Designing a minibinder against a bacterial nucleotidyltransferase

The target is a bacterial nucleotidyltransferase, possibly a single domain of it, with the sequence: MTKEDILQKLKQNKSIFIKYGIKRIAIFGSYARNEATEESDIDLMYEINDETSISYIDFFELEELLCKDFNKKVELVNYKYMNPIIKKTAEKDFIYA

The starting design is a 73-residue minibinder: SEEERIERMVYKYYRKLRKLKNKLREALRKGDKKALEEVKKEFEKIVAELEEKGLAKYFKFEVGFFYLALFNQ

Computed backbone of the complex, before any changes:
Amino acid sequence: MTKEDILQKLKQNKSIFIKYGIKRIAIFGSYARNEATEESDIDLMYEINDETSISYIDFFELEELLCKDFNKKVELVNYKYMNPIIKKTAEKDFIYA
Amino acid sequence: SEEERIERMVYKYYRKLRKLKNKLREALRKGDKKALEEVKKEFEKIVAELEEKGLAKYFKFEVGFFYLALFNQ
Repeated sequence: MTKEDILQKLKQNKSIFIKYGIKRIAIFGSYARNEATEESDIDLMYEINDETSISYIDFFELEELLCKDFNKKVELVNYKYMNPIIKKTAEKDFIYA
Repeated sequence: SEEERIERMVYKYYRKLRKLKNKLREALRKGDKKALEEVKKEFEKIVAELEEKGLAKYFKFEVGFFYLALFNQ
């Protein structure tokens, strides 16, 4: 699976992201850097509309749906709450769907 | 340097919390109360370590997420 494959699948899920109030989603991490192996998780960052929130239940539901769609582990991260140490490096890799 | 050491420790705990989040998701999906209790214990241990090492400030939102999910507040 390539980052291009991931981008295509993210575009196919646009209606689901709109349902959850997601305005942007991006790949980061090993897939964005072309360093992924078979053991690599897919790292995704999302941004939501200002007046929208996603419950932990909705978050896990969405993460599980993406894991199933990609047939791989997916790590989903809200940019607003992204760990500041991790964000400093990760945002240089962002590739928006 | 001291900054590099802190960053290495933050990455270590970030990975631990990521693994624990995946265990939490699975436990909630299955309704596995034993697994949920194990997640609670591991979470409390990680928080205590973060506080002891002065790293808690780097994990406010991750810790908050776990509190909401584990304690339904």

All structures and binding outcomes here come from computation rather than from experiment.

Trial 1 makes the mutations R29S and L68Y, which together are predicted to weaken binding greatly. In the binder's first helix, Arg29 only grazes target Glu64, and serine makes no lasting contact. In the third helix, Tyr68 packs against target Tyr56 and Ile57, where leucine hardly reaches Tyr56. Binder Phe61 also gains Tyr56, but binder Tyr14, Leu24 and Leu28 lose their packing on target Asn83, Phe60 and Tyr56, respectively. The larger ring may gain local contact by unsettling the wider fit, though either mutation could be responsible. Neither is kept.

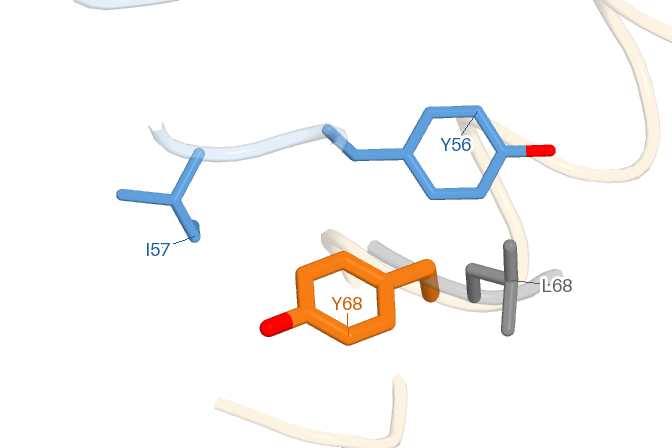
L68Y beside target Tyr56 and Ile57, with the old side chain in gray, the new one in orange and target residues in blue. Dashes in these pictures mark polar contacts in a single prediction; the discussion ignores those that don't recur across predictions.

Trial 2 pairs R25T with N72Q, and predicted affinity falls far below that of the starting design. Binder Arg25, in the first helix, lies against target Phe60 and forms salt bridges with Glu63 and Glu64, while binder Asn72, in the third helix, just brushes target Tyr56. The mutant cannot be placed on the target with confidence, so its contacts are unknown. Losing a long, positive side chain beside an acidic patch is a plausible cause. The starting design stays.

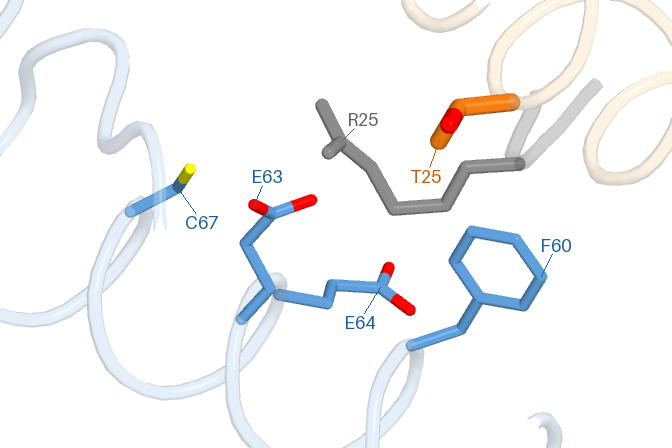
R25T with target Phe60, Glu63, Glu64 and Cys67.

In trial 3, Y14W leaves predicted affinity about the same. Binder Tyr14, in the first helix, packs on target Asn83 and Ile86, and tryptophan retains only Ile86. Binder Asn22 gains a hydrogen bond to target Glu75, while binder Arg18 loses its salt bridge to target Asp41. The site seems to accept another large aromatic ring, but the mutation is not adopted.

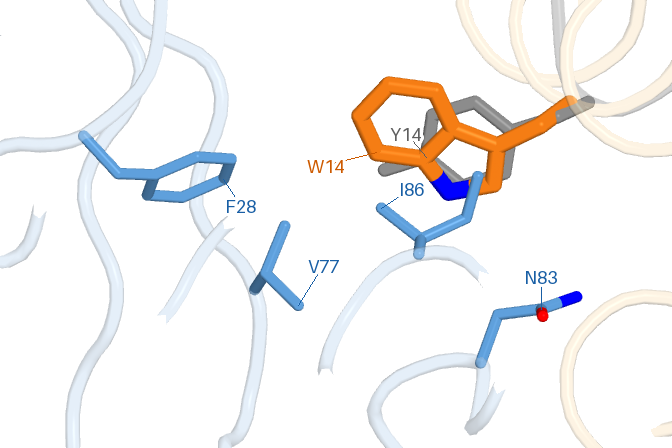
Y14W among target Phe28, Val77, Asn83 and Ile86.

Trial 4 combines Y11R and A69V and is predicted to strengthen binding. In the binder's first helix, Arg11 packs on target Ile86 as tyrosine does and adds a hydrogen bond to Thr89. Arginine can do both because a hydrocarbon stem carries its polar tip. In the third helix, Val69 keeps alanine's contact with target Tyr56 and offers more nonpolar surface, although binder Leu28 loses that ring. Either mutation could account for the gain, and both enter the best design so far.

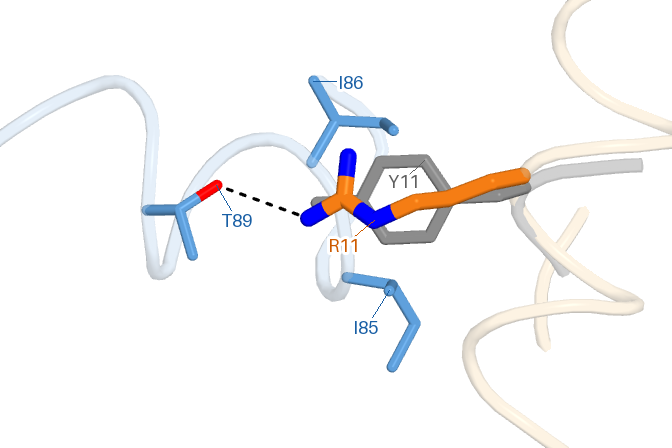
Y11R next to target Ile85, Ile86 and Thr89.

With R11Q and K21Y in trial 5, predicted affinity decreases sharply. Binder Gln11 loses the bond to target Thr89 and scarcely touches Ile86. In the first helix, binder Lys21 packs on target Phe59 and Phe60 and forms salt bridges with Glu63 and Glu75. Tyrosine keeps that packing and both contacts and hydrogen-bonds to Glu63, but it has no charge. Binder Arg18 also trades target Asp41 and Asp43 for Glu63. Removing positive charge and rearranging these pairings may outweigh the new contacts. Both mutations are dropped.

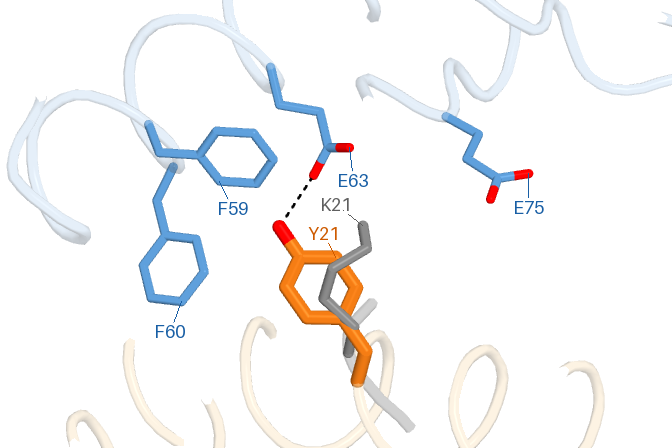
K21Y with target Phe59, Phe60, Glu63 and Glu75.

Trial 6 introduces R11F and E62V, which are predicted to weaken binding by a wide margin. Binder Phe11 packs on target Ile85 and Ile86 but cannot hydrogen-bond to Thr89. In the third helix, binder Glu62 accepts a hydrogen bond from target Asn83, whereas valine has no stable partner. Binder Tyr14 loses Asn83 too, and binder Phe65 loses target Phe59. Extra nonpolar contact does not appear to make up for the looser hold on the Asn83 loop, and the pair is discarded.

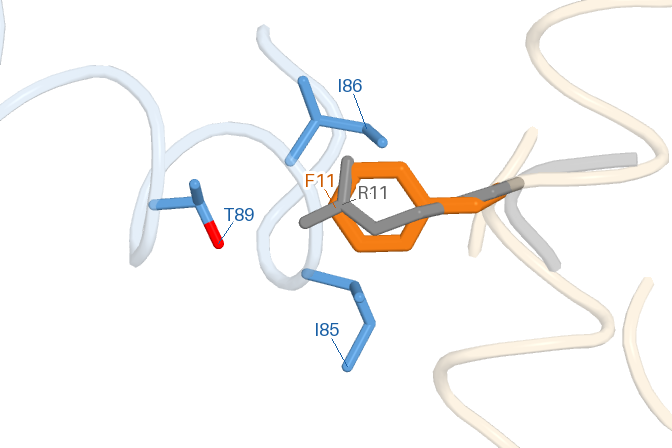
R11F beside target Ile85, Ile86 and Thr89.

Trial 7 applies R11K and Y14D, and the result is a large decrease in predicted affinity. Binder Lys11 has no lasting contact with the target. Binder Asp14 still touches target Ile86 but gives up Asn83, and binder Glu62 loses its hydrogen bond to that same residue. A short, charged side chain is probably a poor substitute for a ring against nonpolar Ile86. The best design so far is unchanged.

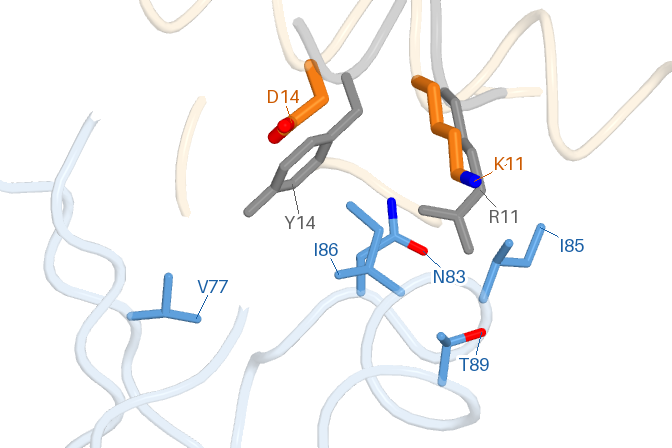
Y14D and R11K with target Val77, Asn83, Ile85, Ile86 and Thr89.

In trial 8, K12Y has no appreciable effect on predicted affinity. Binder position 12 is in the first helix, but neither lysine nor tyrosine engages the target from there, which likely explains the result. Lys12 stays.

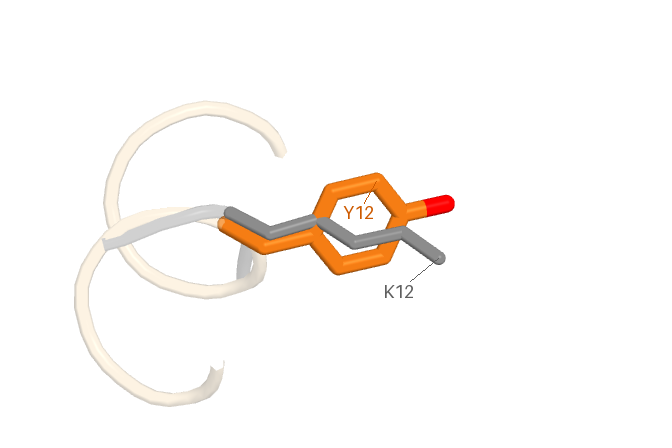
K12Y, with no target residue near enough to be drawn.

Trial 9, with R11H and V69P, is predicted to weaken binding substantially. Binder His11 keeps target Ile86 but loses Thr89. Binder Pro69 still packs on target Tyr56, yet the hydrogen bond from the binder's terminal Gln73 to Tyr56 disappears. Proline lacks the backbone NH that a helix needs, so it may distort the end of the third helix, although its effect cannot be separated from the histidine's. Neither is carried forward.

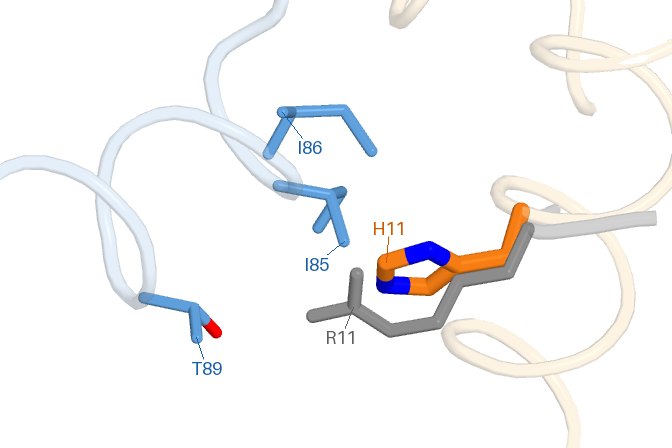
R11H near target Ile85, Ile86 and Thr89.

Trial 10 makes R25F alone, and predicted affinity drops steeply. Binder Phe25 packs on target Phe59 and Phe60, but arginine's salt bridges to Glu63 and Glu64 are gone, and binder Lys21 and Leu24 both lose Phe60. This mutation isolates position 25, and together with trial 2 it suggests that the site needs a positive charge as well as packing. Arg25 is retained.

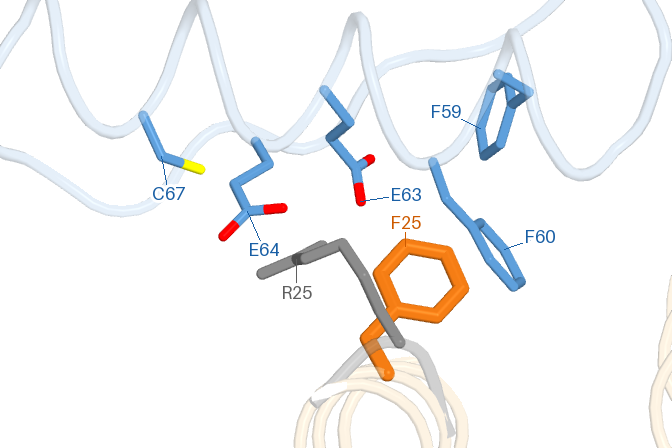
R25F with target Phe59, Phe60, Glu63, Glu64 and Cys67.

In trial 11, M9L and R11Y are together predicted to weaken binding. Binder position 9, in the first helix, has no steady target contact as methionine or leucine. Restoring binder Tyr11 preserves packing on target Ile86 and removes the bond to Thr89. This hints that arginine contributes to the gain in trial 4, but an indirect effect of Leu9 remains possible. Both mutations are set aside.

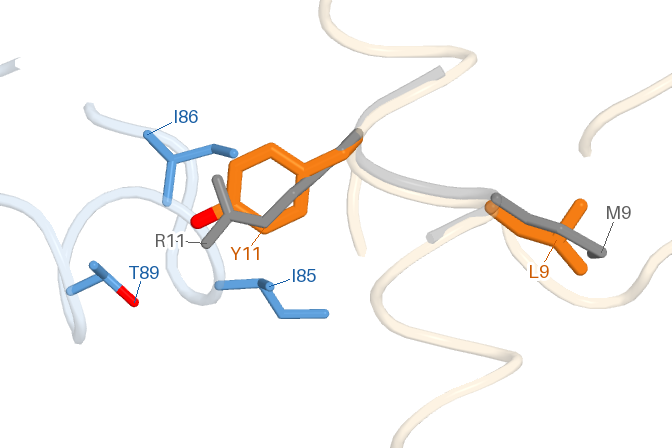
R11Y and M9L, shown with target Ile85, Ile86 and Thr89.

Trial 12 makes R11K by itself, and predicted affinity holds roughly steady. Binder Lys11 only skims target Ile86 and has no bond to Thr89, so that bond seems dispensable. The long, positive side chain shared by lysine and arginine may matter more. The result also points to Y14D, alone or in combination, as the likelier source of the loss in trial 7. Arg11 stays.

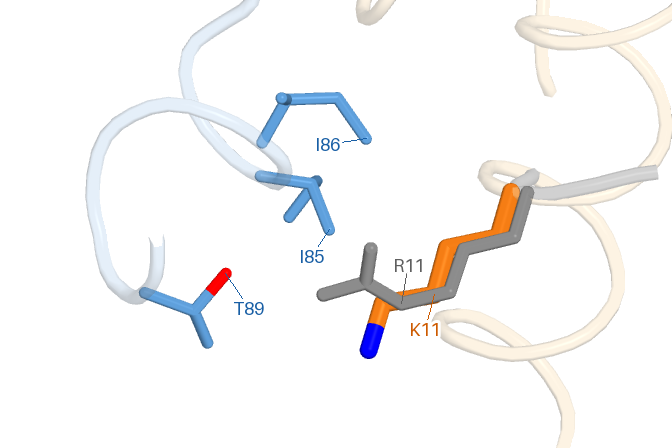
R11K alongside target Ile85, Ile86 and Thr89.

In trial 13, L28V is predicted to strengthen binding. Binder Leu28, in the first helix, packs on target Phe60, and the smaller valine touches it only lightly. The contacts do not explain the gain, though less bulk might let neighboring residues settle more comfortably. Val28 joins the best design so far.

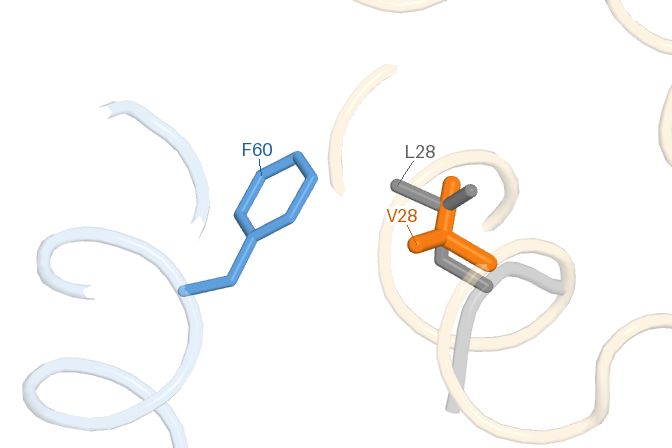
L28V beside target Phe60.

Trial 14 makes F71E, with essentially no change in predicted affinity. Neither side chain contacts the target steadily from this position in the binder's third helix, so even exchanging a ring for a charge seems to matter little to the interface. Phe71 is kept.

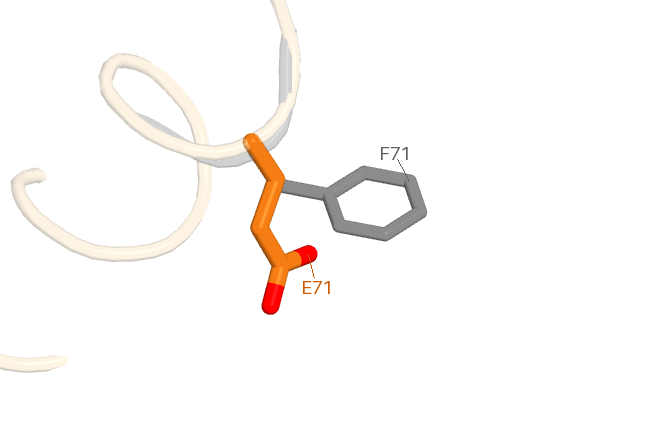
F71E, which has no target residue close enough to show.

Trial 15 combines N22R and R29L in the binder's first helix, and predicted affinity increases. Binder Asn22 hardly reaches target Glu63, whereas arginine forms a salt bridge with Asp41 and packs against Lys73, despite their like charges. Binder Leu29 packs on target Phe60 and Glu64, where arginine makes only slight contact with Glu64. Binder Asn72 gains a backbone hydrogen bond with target Tyr56, while binder Lys21 loses its salt bridge to Glu63. Both the new charge pairing and the added cover on Phe60 may help, and both mutations are carried forward.

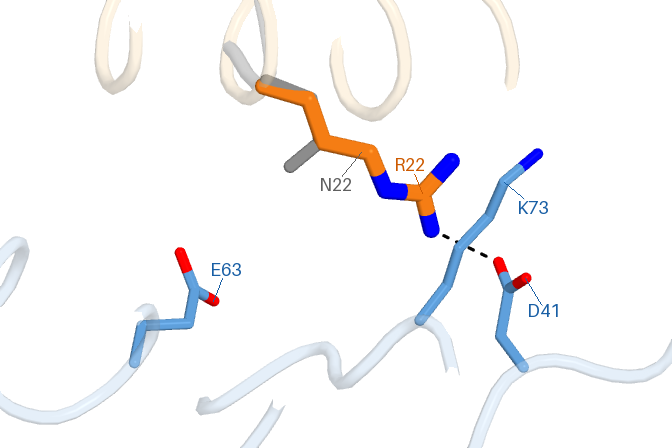
N22R with target Asp41, Glu63 and Lys73.

Trial 16 introduces R25L and E62L, a pair predicted to weaken binding severely. Binder Leu25 packs on target Tyr56 and Phe60 but cannot form salt bridges with Glu63 and Glu64. Binder Leu62 loses glutamate's hydrogen bond and packing with target Asn83. The salt bridge between binder Glu3 and target Lys88 also goes. As in trials 6 and 10, nonpolar side chains seem unable to replace these polar contacts, and the mutations are not kept.

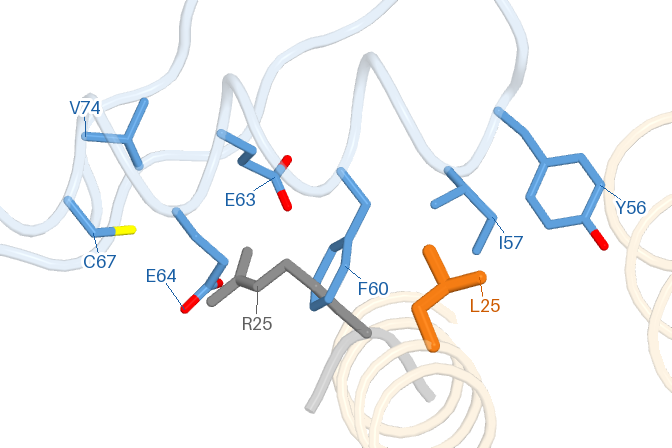
R25L with surrounding target residues, including Tyr56, Phe60, Glu63 and Glu64.

In trial 17, Y14Q and L29H bring a decrease in predicted affinity. Binder Tyr14 by now hydrogen-bonds to target Glu75 and packs on Glu75, Asn83 and Ile86, while glutamine merely grazes Ile86. Binder His29 loses target Phe60 and has little contact with Glu64, and binder Val28 loses Phe60 as well. New salt bridges from binder Lys21 and Arg22 apparently do not repay the lost packing. Neither mutation is adopted.

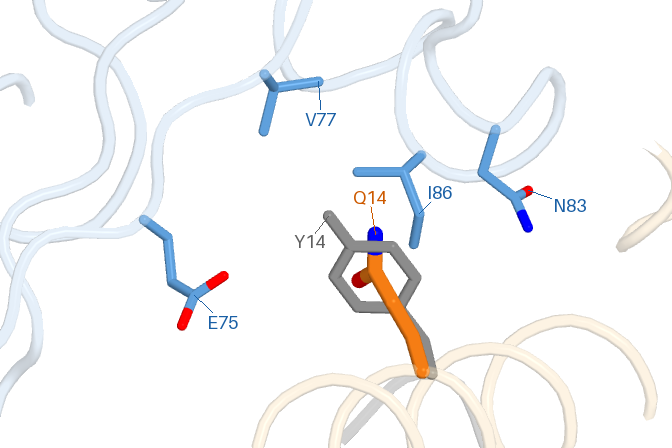
Y14Q among target Glu75, Val77, Asn83 and Ile86.

The best design overall comes from trial 15 and carries Y11R, N22R, L28V, R29L and A69V. Its interface is modelled with confidence, and its predicted affinity is far higher than that of the starting design. Its sequence is: SEEERIERMVRKYYRKLRKLKRKLREAVLKGDKKALEEVKKEFEKIVAELEEKGLAKYFKFEVGFFYLVLFNQ

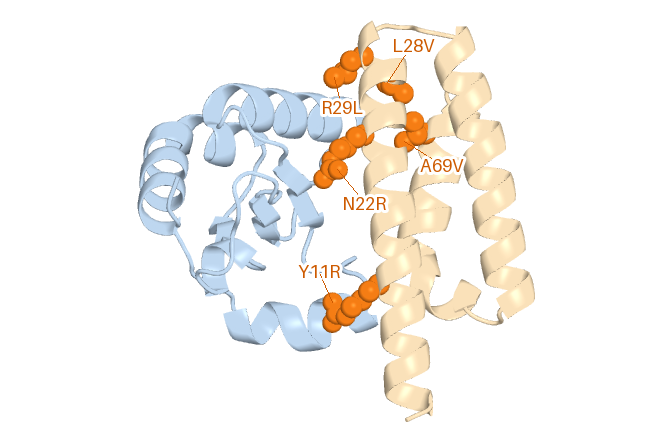
The final complex, with the target in pale blue, the binder in pale orange and side chains that differ from the start as orange spheres.

The predictions favor a binder that covers the target's nonpolar patches and puts positive charge against the acidic residues beside them. Around target Tyr56, Phe59 and Phe60, the cover comes from binder Leu24, Val28, Leu29, Phe65, Leu68 and Val69, with valine preferred to leucine at position 28. Binder Arg25 has the strongest support, packing on Phe60 while pairing with target Glu63 and Glu64. Binder Arg18 and Arg22 meet the acidic cluster of target Asp41, Asp43 and Glu75.

Around target Asn83, Ile85 and Ile86, the predictions favor a large aromatic ring at binder position 14, arginine or lysine at 11, and a hydrogen-bonding partner for Asn83 such as Glu62. Binder Glu7, Val10 and Tyr58 pack on Ile85, though they are never varied. The clearest change to avoid is removing the charge at position 25. On evidence from paired mutations only, the predictions also disfavor nonpolar residues at 62, smaller polar ones at 14, tyrosine at 21 or 68 and proline at 69. The mutations at binder positions 12 and 71, away from the target, offer no predicted gain.